Minibinder substitutions against toxin CcdB

A proline in a surface loop, flanked by nonpolar side chains, is the landmark of this site on the toxin CcdB from Sphingomonas. Beside it runs an exposed strand edge bearing charged and polar residues. The structures here are model-generated, and every effect on binding is predicted from them, not measured.

Target sequence: MAQFDAVKVTGGVIALDCQSDFLADLDTRFVVPLRATKQVDLPRLTPTFDVDGERLTMITPLARSINKRDILGIVVSLSEHEYDIKAALDLLITGF

Starting binder, 87 residues: DNDWRIKLDEYREGGKTYYRLYIEIEDDGKTNIFEMDVPADDAEGLEKMRDEALEFIEENGDDEEDIEILTAIIDFVILQLLLKAQN

The two are predicted to dock like this:
């Protein structure tokens, strides 16, 4: 598992793994739900990515910690979208 | 399974800045719409916008997950606008 992997989580949901690679040994990972939501037009808070052929939206306000054991596998890396992901997390932390 | 849309617009009119919150929830071919405009410096109005938007979501959302998502978005966005109105 690496930072900005889209991962499959228990319960059949997809999440964006935002955990720093320097903190990979923790029992938990910081993740953000990725959901097939249709139309979110907010200023960079909730970007949408192509995840294995499906358009999924990063639901940034629902960022949370999960136990590493709840991660079932890796779907695809979204590291090419690093700047959009970091911008959304920055908005979560510092406001807009 | 609902389709929904949420949008926040910022615009100027008469030298004042306004926010418009738009929420659309479609359920079985029926579309319900919430829309409200509030001056950016009107903290009471922004609190009313939040309260009414959350009530609209609760009344018109039938999927607990969609309600959770929309609630989280609205709470975060409106609280940020309230902080800006006080600065």
């Amino acid at each position: 598992m690496a930072q900005f992997d889209a991962v499959k989580v228990t319960g059949g949901v997809i999440a964006l793994d935002c955990q720093s690679d320097f903190l990979a040994d923790l029992d938990t990972r910081f993740v953000v739900p990725l959901r097939a939501t249709k139309q979110v037009d907010l200023p960079r808070l909730t970007p949408t990515f192509d995840v294995d052929g499906e358009r999924l939206t990063m639901i940034t306000p629902l960022a949370r910690s999960i136990n590493k054991r709840d991660i079932l596998g890796i779907v695809v890396s979204l590291s090419e979208h690093e700047y959009d992901i970091k911008a959304a997390l920055d908005l979560l932390i510092t406001g807009f | 399974d609902n389709d929904w849309r949420i949008k926040l617009d910022e615009y100027r009119e008469g030298g004042k800045t306004y926010y418009r919150l738009y929420i659309e929830i479609e359920d079985d071919g029926k579309t319900n719409i919430f829309e409200m405009d509030v001056p950016a410096d009107d903290a009471e109005g922004l609190e009313k916008m939040r309260d009414e938007a959350l009530e609209f979501i609760e009344e018109n959302g039938d999927d607990e997950e969609d309600i959770e998502i929309l609630t989280a978005i609205i709470d975060f966005v409106i609280l940020q606008l309230l902080l800006k109105a006080q600065n």

At the start, the binder's first strand lies along target residues 37 to 41, with Ile6 making backbone hydrogen bonds to Gln39 and Asp41. Its second helix runs from target Arg35 past Pro61 and Leu62 to the terminal Phe96. All substitutions are in the binder, and each variant is made from the parent, the best design so far.

1. This variant changes tryptophan 4 to tyrosine and lysine 7 to valine, both in the first strand. Trp4 rests on target Thr37 and Val40, and Lys7 on Asp41. Binding holds about steady, per the model, and the parent stays. Tyr4 touches target Lys38 instead, Val7 only grazes Asp41, and binder Lys84 gains a hydrogen bond to the backbone of target Phe96. Small gains and losses may cancel.

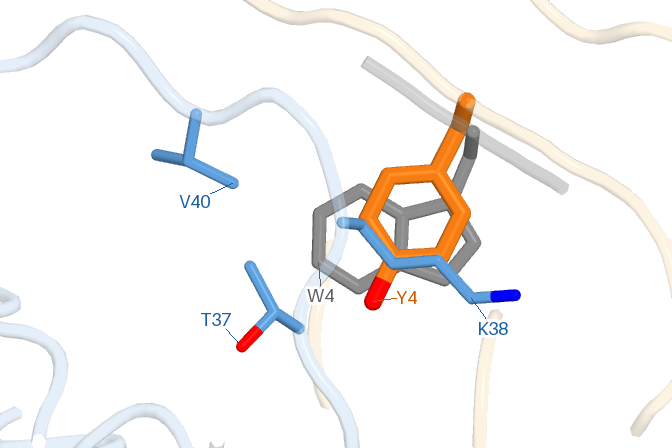
Tryptophan 4 to tyrosine near target Thr37, Lys38 and Val40, with the old side chain gray, the new one orange and target residues blue. Only one of the repeated predictions is pictured each time, with dashes for its possible hydrogen bonds; the text follows the consensus of the predictions, so the two can differ.

2. Lys84, late in the second helix, lies against target Phe96. Placed in the parent, lysine 84 to arginine leaves predicted binding about where it was, and is not kept. Arg84 retains the contact and adds a hydrogen bond to the Phe96 backbone. A bond at the end of a chain, probably exposed to water, may be worth little.

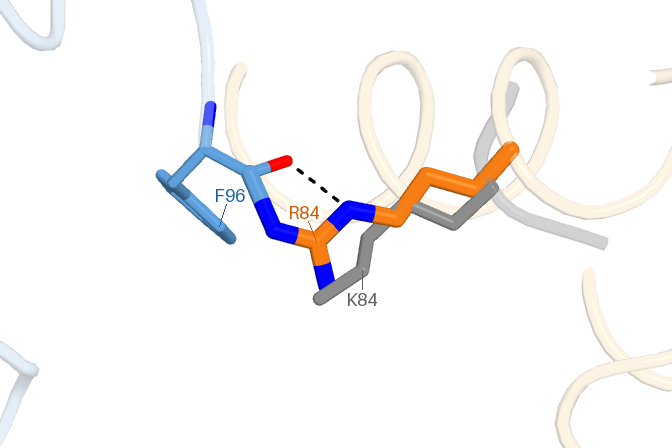
Lysine 84 to arginine beside target Phe96.

3. Lys7 touches target Asp41, and helix residue Gln80 touches target Phe96. Given lysine 7 to histidine and glutamine 80 to tyrosine, the binder is expected to bind worse, so the parent stays. The model cannot place this variant reliably. Losing a positive charge near Asp41 or adding a bulky ring to the helix could be responsible.

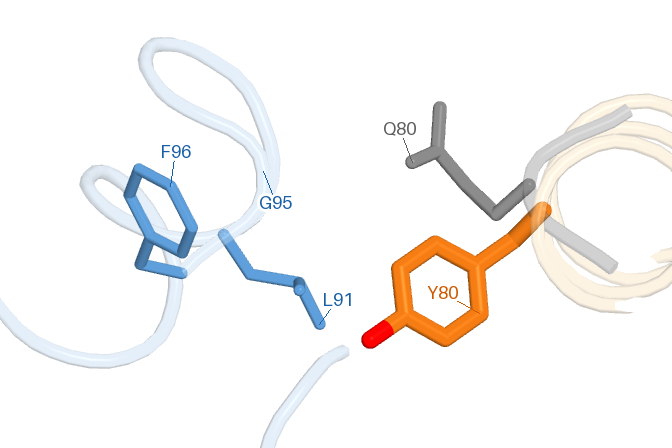
Glutamine 80 to tyrosine, with target Leu91, Gly95 and Phe96.

4. In the second helix, Glu68 leans on target Leu62 and Leu81 on target Phe96. Compared with the parent, glutamate 68 to proline with leucine 81 to methionine produces looser predicted binding, and both are dropped. No dependable complex emerges. Proline lacks the amide hydrogen that a helix uses for bonding, which makes it the likelier cause, though it is not tested alone.

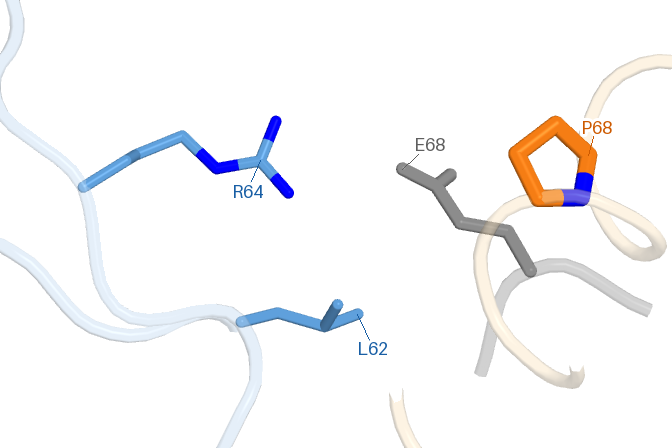
Glutamate 68 to proline near target Leu62 and Arg64.

5. The next pair is tryptophan 4 to phenylalanine and arginine 5 to alanine, replacing residues that touch target Thr37 and Val40, and Gln39, respectively. Checked computationally, it looks like an upgrade and becomes the parent. Phe4 keeps Thr37 and adds a backbone hydrogen bond with Lys38, while Ala5 still touches Gln39. Binder Leu8 gains a backbone bond with target Asp41, Glu24 a salt bridge with target Lys38, and Ile73 a contact with target Leu42. The smaller side chains may let the strands pair over a longer stretch, but neither can be credited separately.

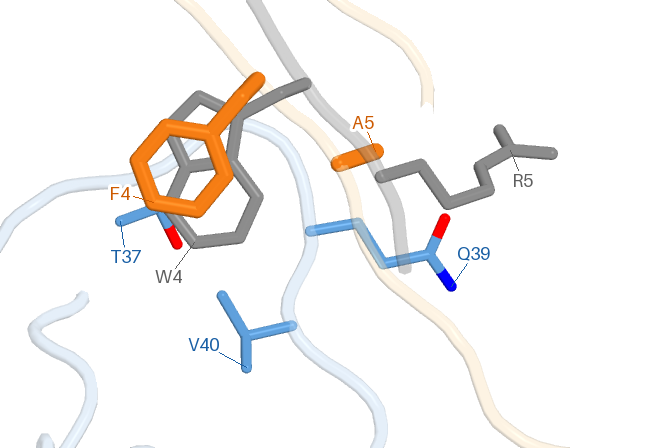
Tryptophan 4 to phenylalanine and arginine 5 to alanine, with target Thr37, Gln39 and Val40.

6. Leu81 now only brushes target Phe96. With leucine 81 to glutamine, binding drops sharply, per the model, and the parent stays. The variant has no trustworthy placement on the target. So faint a contact hardly explains the loss; the leucine may instead support the binder's own nonpolar packing, where an amide would fit poorly.

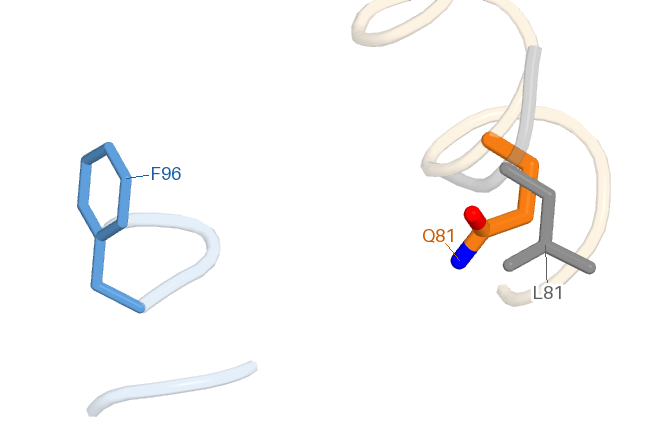
Leucine 81 to glutamine near target Phe96.

7. Asn32, in the third strand, has no lasting target contact, while helix residue Ile73 sits on target Leu42. In the parent, asparagine 32 to serine with isoleucine 73 to leucine shifts predicted binding favorably, and both carry forward. Leu73 reaches target Pro61 as well as Leu42, and Ser32 stays off the interface. Binder Glu68 loses a salt bridge with target Arg64. Leucine's shape plausibly suits this nonpolar patch, although the serine may contribute too.

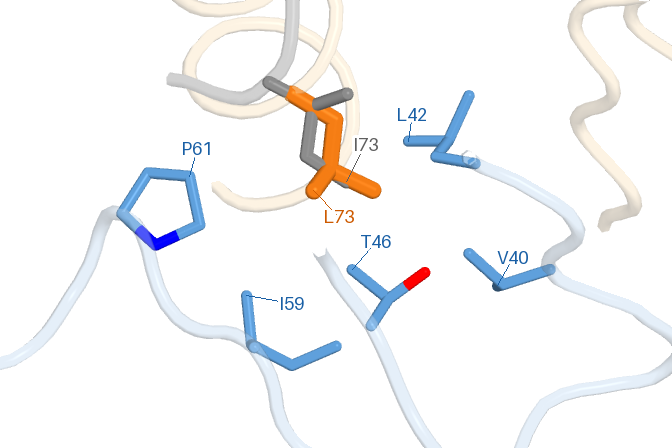
Isoleucine 73 to leucine among target Val40, Leu42, Ile59 and Pro61.

8. Ile78, in the second helix, makes no consistent contact with the target. If the binder is given isoleucine 78 to glycine, it is predicted to bind better, and this becomes the parent. Gly78 is also clear of the target, while distant binder Asp3 gains a hydrogen bond to the backbone of target Lys38. Glycine usually destabilizes helices, and the contacts offer no clear explanation.

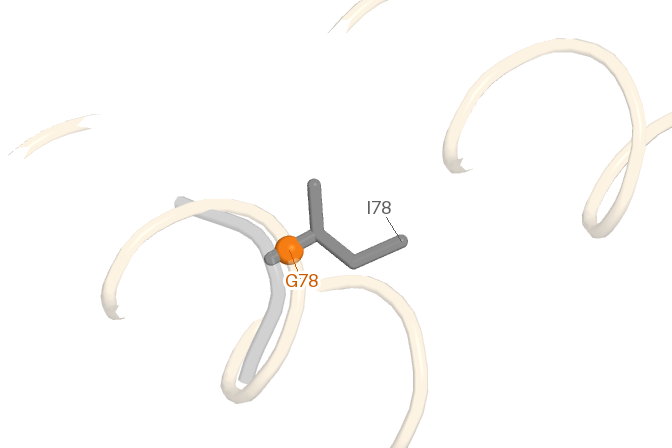
Isoleucine 78 to glycine, with no target residue close enough to draw.

9. Leu8 in the first strand pairs with target Asp41 through its backbone. Relative to the parent, leucine 8 to tyrosine produces looser modelled binding and is dropped. Tyr8 keeps that bond and adds a contact with target Pro43. Nearer the binder's N-terminus, Asp3 loses its hold on target Lys38, while Asn2 picks up Thr37 and Lys38. The larger ring may shift the strand, though the contacts alone do not account for the decline.

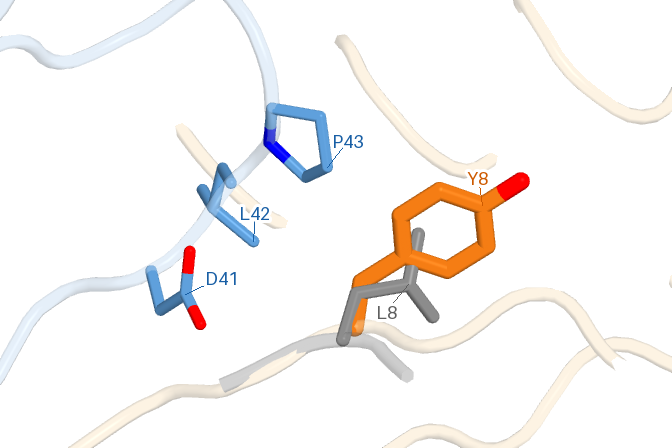
Leucine 8 to tyrosine beside target Asp41, Leu42 and Pro43.

10. Asp66, early in the second helix, forms a salt bridge with target Arg35. Checked computationally, aspartate 66 to glutamate looks like an upgrade and is kept. Glu66 has no persistent target contact. Binder Asn2 gains hydrogen bonds to the backbone of target Ala36 and Lys38, as Asp3 lets go of Lys38. The old bridge appears dispensable, and glutamate's greater preference for helices may help.

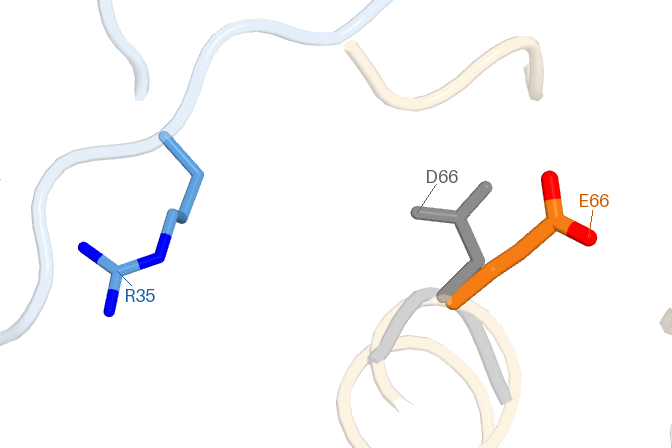
Aspartate 66 to glutamate near target Arg35.

11. This variant combines aspartate 1 to phenylalanine, phenylalanine 4 to leucine and glutamine 80 to methionine. Asp1 lies near the like-charged target Glu54, and Gln80 touches target Leu91. Phe4 covers target Thr37 and Val40 and makes backbone bonds with Lys38 and Gln39. Binding falls steeply, per the model, and the parent stays. No convincing complex forms. Loss of the well-connected Phe4 is a plausible cause, but the three effects cannot be separated.

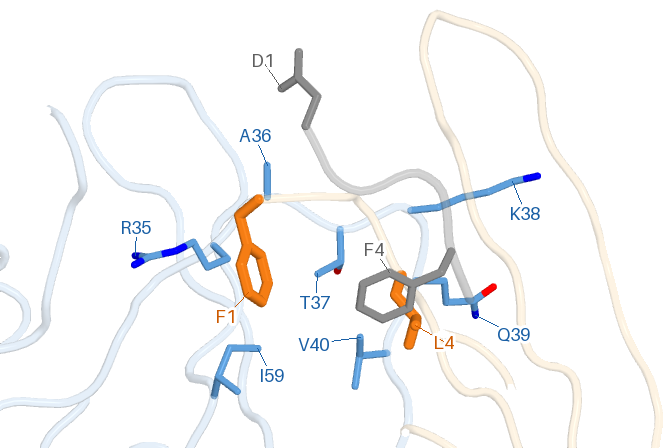
Phenylalanine 4 to leucine and aspartate 1 to phenylalanine, laid onto the parent's pose near target Thr37, Lys38, Gln39 and Val40.

12. Phe4 has those same contacts, and Leu73 rests on target Leu42 and Pro61. Placed in the parent, phenylalanine 4 to leucine with leucine 73 to valine shifts predicted binding very unfavorably, and neither is kept. Val73 retains both partners, but Leu4 merely skims target Gln39 and Asp41. Backbone bonds from binder Asn2 and Leu8 also disappear, while Lys84 regains target Phe96. The strand pairing seems to come undone, which points to position 4 without clearing the valine.

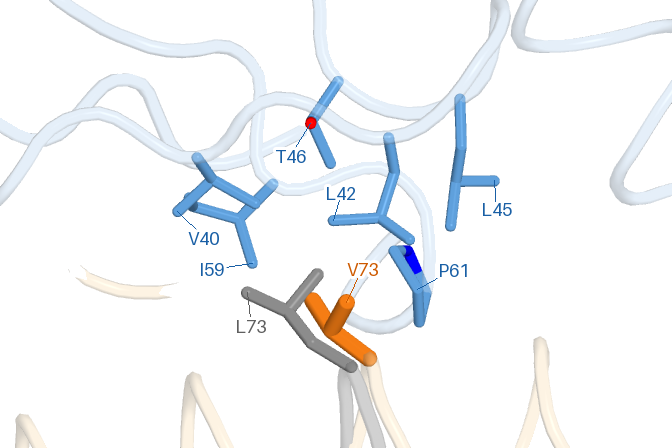
Leucine 73 to valine among target Leu42, Leu45, Ile59 and Pro61.

13. Helix residue Glu65 forms a salt bridge with target Arg35. Given glutamate 65 to asparagine, the binder is expected to bind worse, so the parent stays. Asn65 has no regular target contact, although binder Lys7 picks up target Gln39. Shorter and neutral, asparagine probably cannot replace the charge pairing.

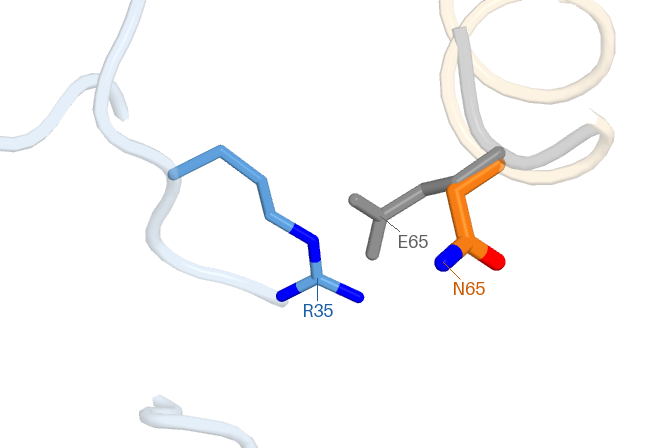
Glutamate 65 to asparagine near target Arg35.

14. Lys16 and Tyr19 in the second strand, and Lys84 in the helix, have no stable target contact in this parent. Lysine 16 to arginine, tyrosine 19 to glutamine and lysine 84 to arginine together produce tighter predicted binding, and all carry forward. The new residues also stay off the target. Binder Lys7 gains target Gln39, and Glu26 loses a salt bridge with target Lys38. These contacts leave the gain unexplained. Arg84 alone makes little difference in variant 2, though on an earlier parent.

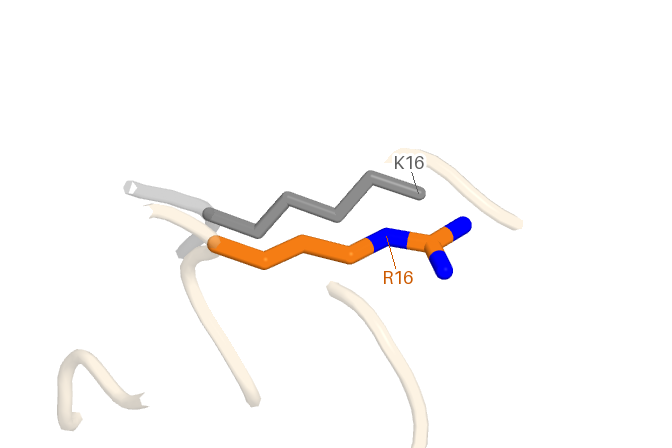
Lysine 16 to arginine, with no target residue close enough to draw.

15. Phe76, midway along the second helix, touches target Leu45, Pro61, Leu91 and Leu92. Checked computationally, phenylalanine 76 to alanine looks like a downgrade and is dropped. Ala76 reaches only Pro61, and binder Leu8 gains target Pro43. A methyl group presumably leaves much of this hydrophobic hollow unfilled.

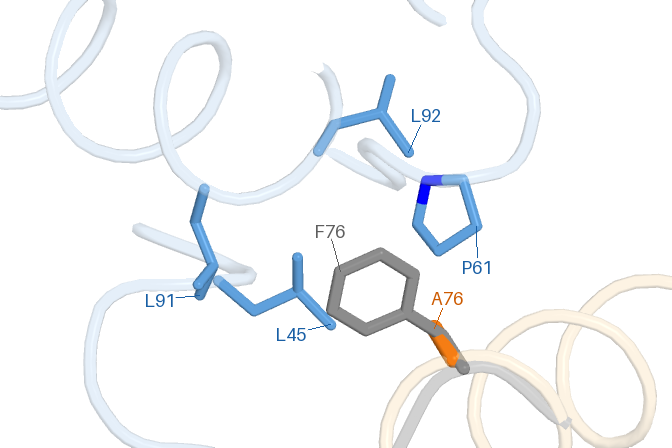
Phenylalanine 76 to alanine, with target Leu45, Pro61, Leu91 and Leu92.

16. This variant combines lysine 7 to glutamine, leucine 73 to glutamine and phenylalanine 76 to tyrosine. Lys7 touches target Gln39 and Asp41, while Leu73 and Phe76 cover the nonpolar patch around target Pro61. Binding drops heavily, per the model, and the parent stays. The model finds no reliable arrangement. Burying an amide and a hydroxyl among leucines is probably costly, though no substitution is isolated.

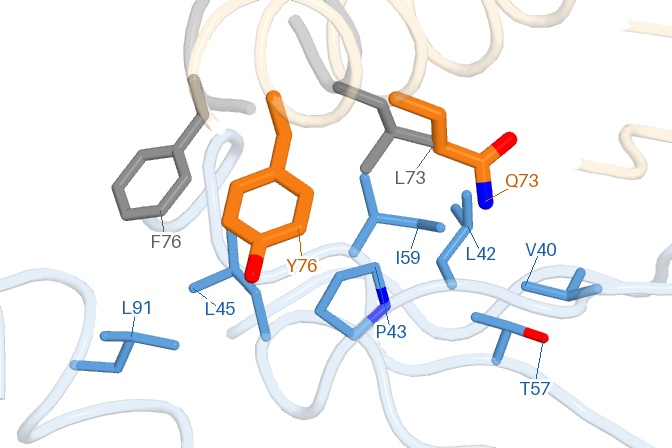
Leucine 73 to glutamine and phenylalanine 76 to tyrosine, near target Leu42, Leu45, Ile59 and Leu91.

The best design overall is variant 14, with a confidently modelled interface and far better predicted binding than the start. It carries Phe4, Ala5, Arg16, Gln19, Ser32, Glu66, Leu73, Gly78 and Arg84.

Final binder: DNDFAIKLDEYREGGRTYQRLYIEIEDDGKTSIFEMDVPADDAEGLEKMRDEALEFIEENGDDEEEIEILTALIDFVGLQLLLRAQN

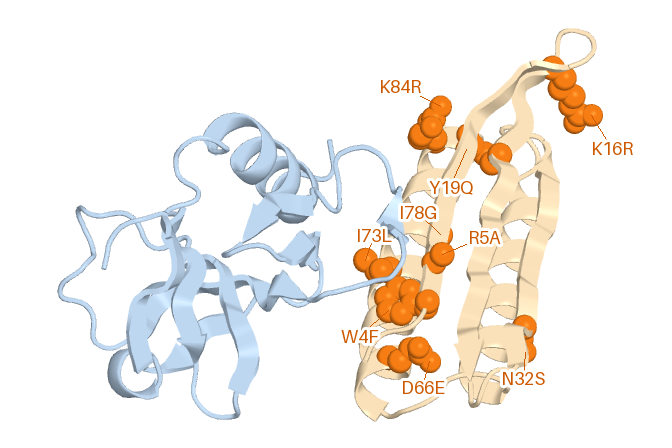
The final complex, with the target pale blue, the binder pale orange and side chains that differ from the start as orange spheres.

The predictions favor a binder strand that pairs backbone to backbone with target Lys38, Gln39 and Asp41, through positions 4, 6 and 8. The preferred strand has phenylalanine at 4 over target Thr37 and Val40, alanine at 5, and isoleucine at 6 against Val40 and Leu42. Leucine fares better than tyrosine at 8, and both variants with leucine at 4 fare much worse, each with other substitutions present.

On the helix, they favor nonpolar side chains: leucine at 73 on target Leu42 and Pro61, and a large ring at 76 reaching Leu45, Leu91 and Leu92. At the rim, glutamate at 65 is preferred for its pairing with target Arg35, and binder Glu24 meets target Lys38. Steady contact with target Phe96 appears unnecessary. The predictions argue against shrinking position 76, neutralizing 65 or placing glutamine at 81 and, less directly, against proline in the helix or polar groups at 73 and 76.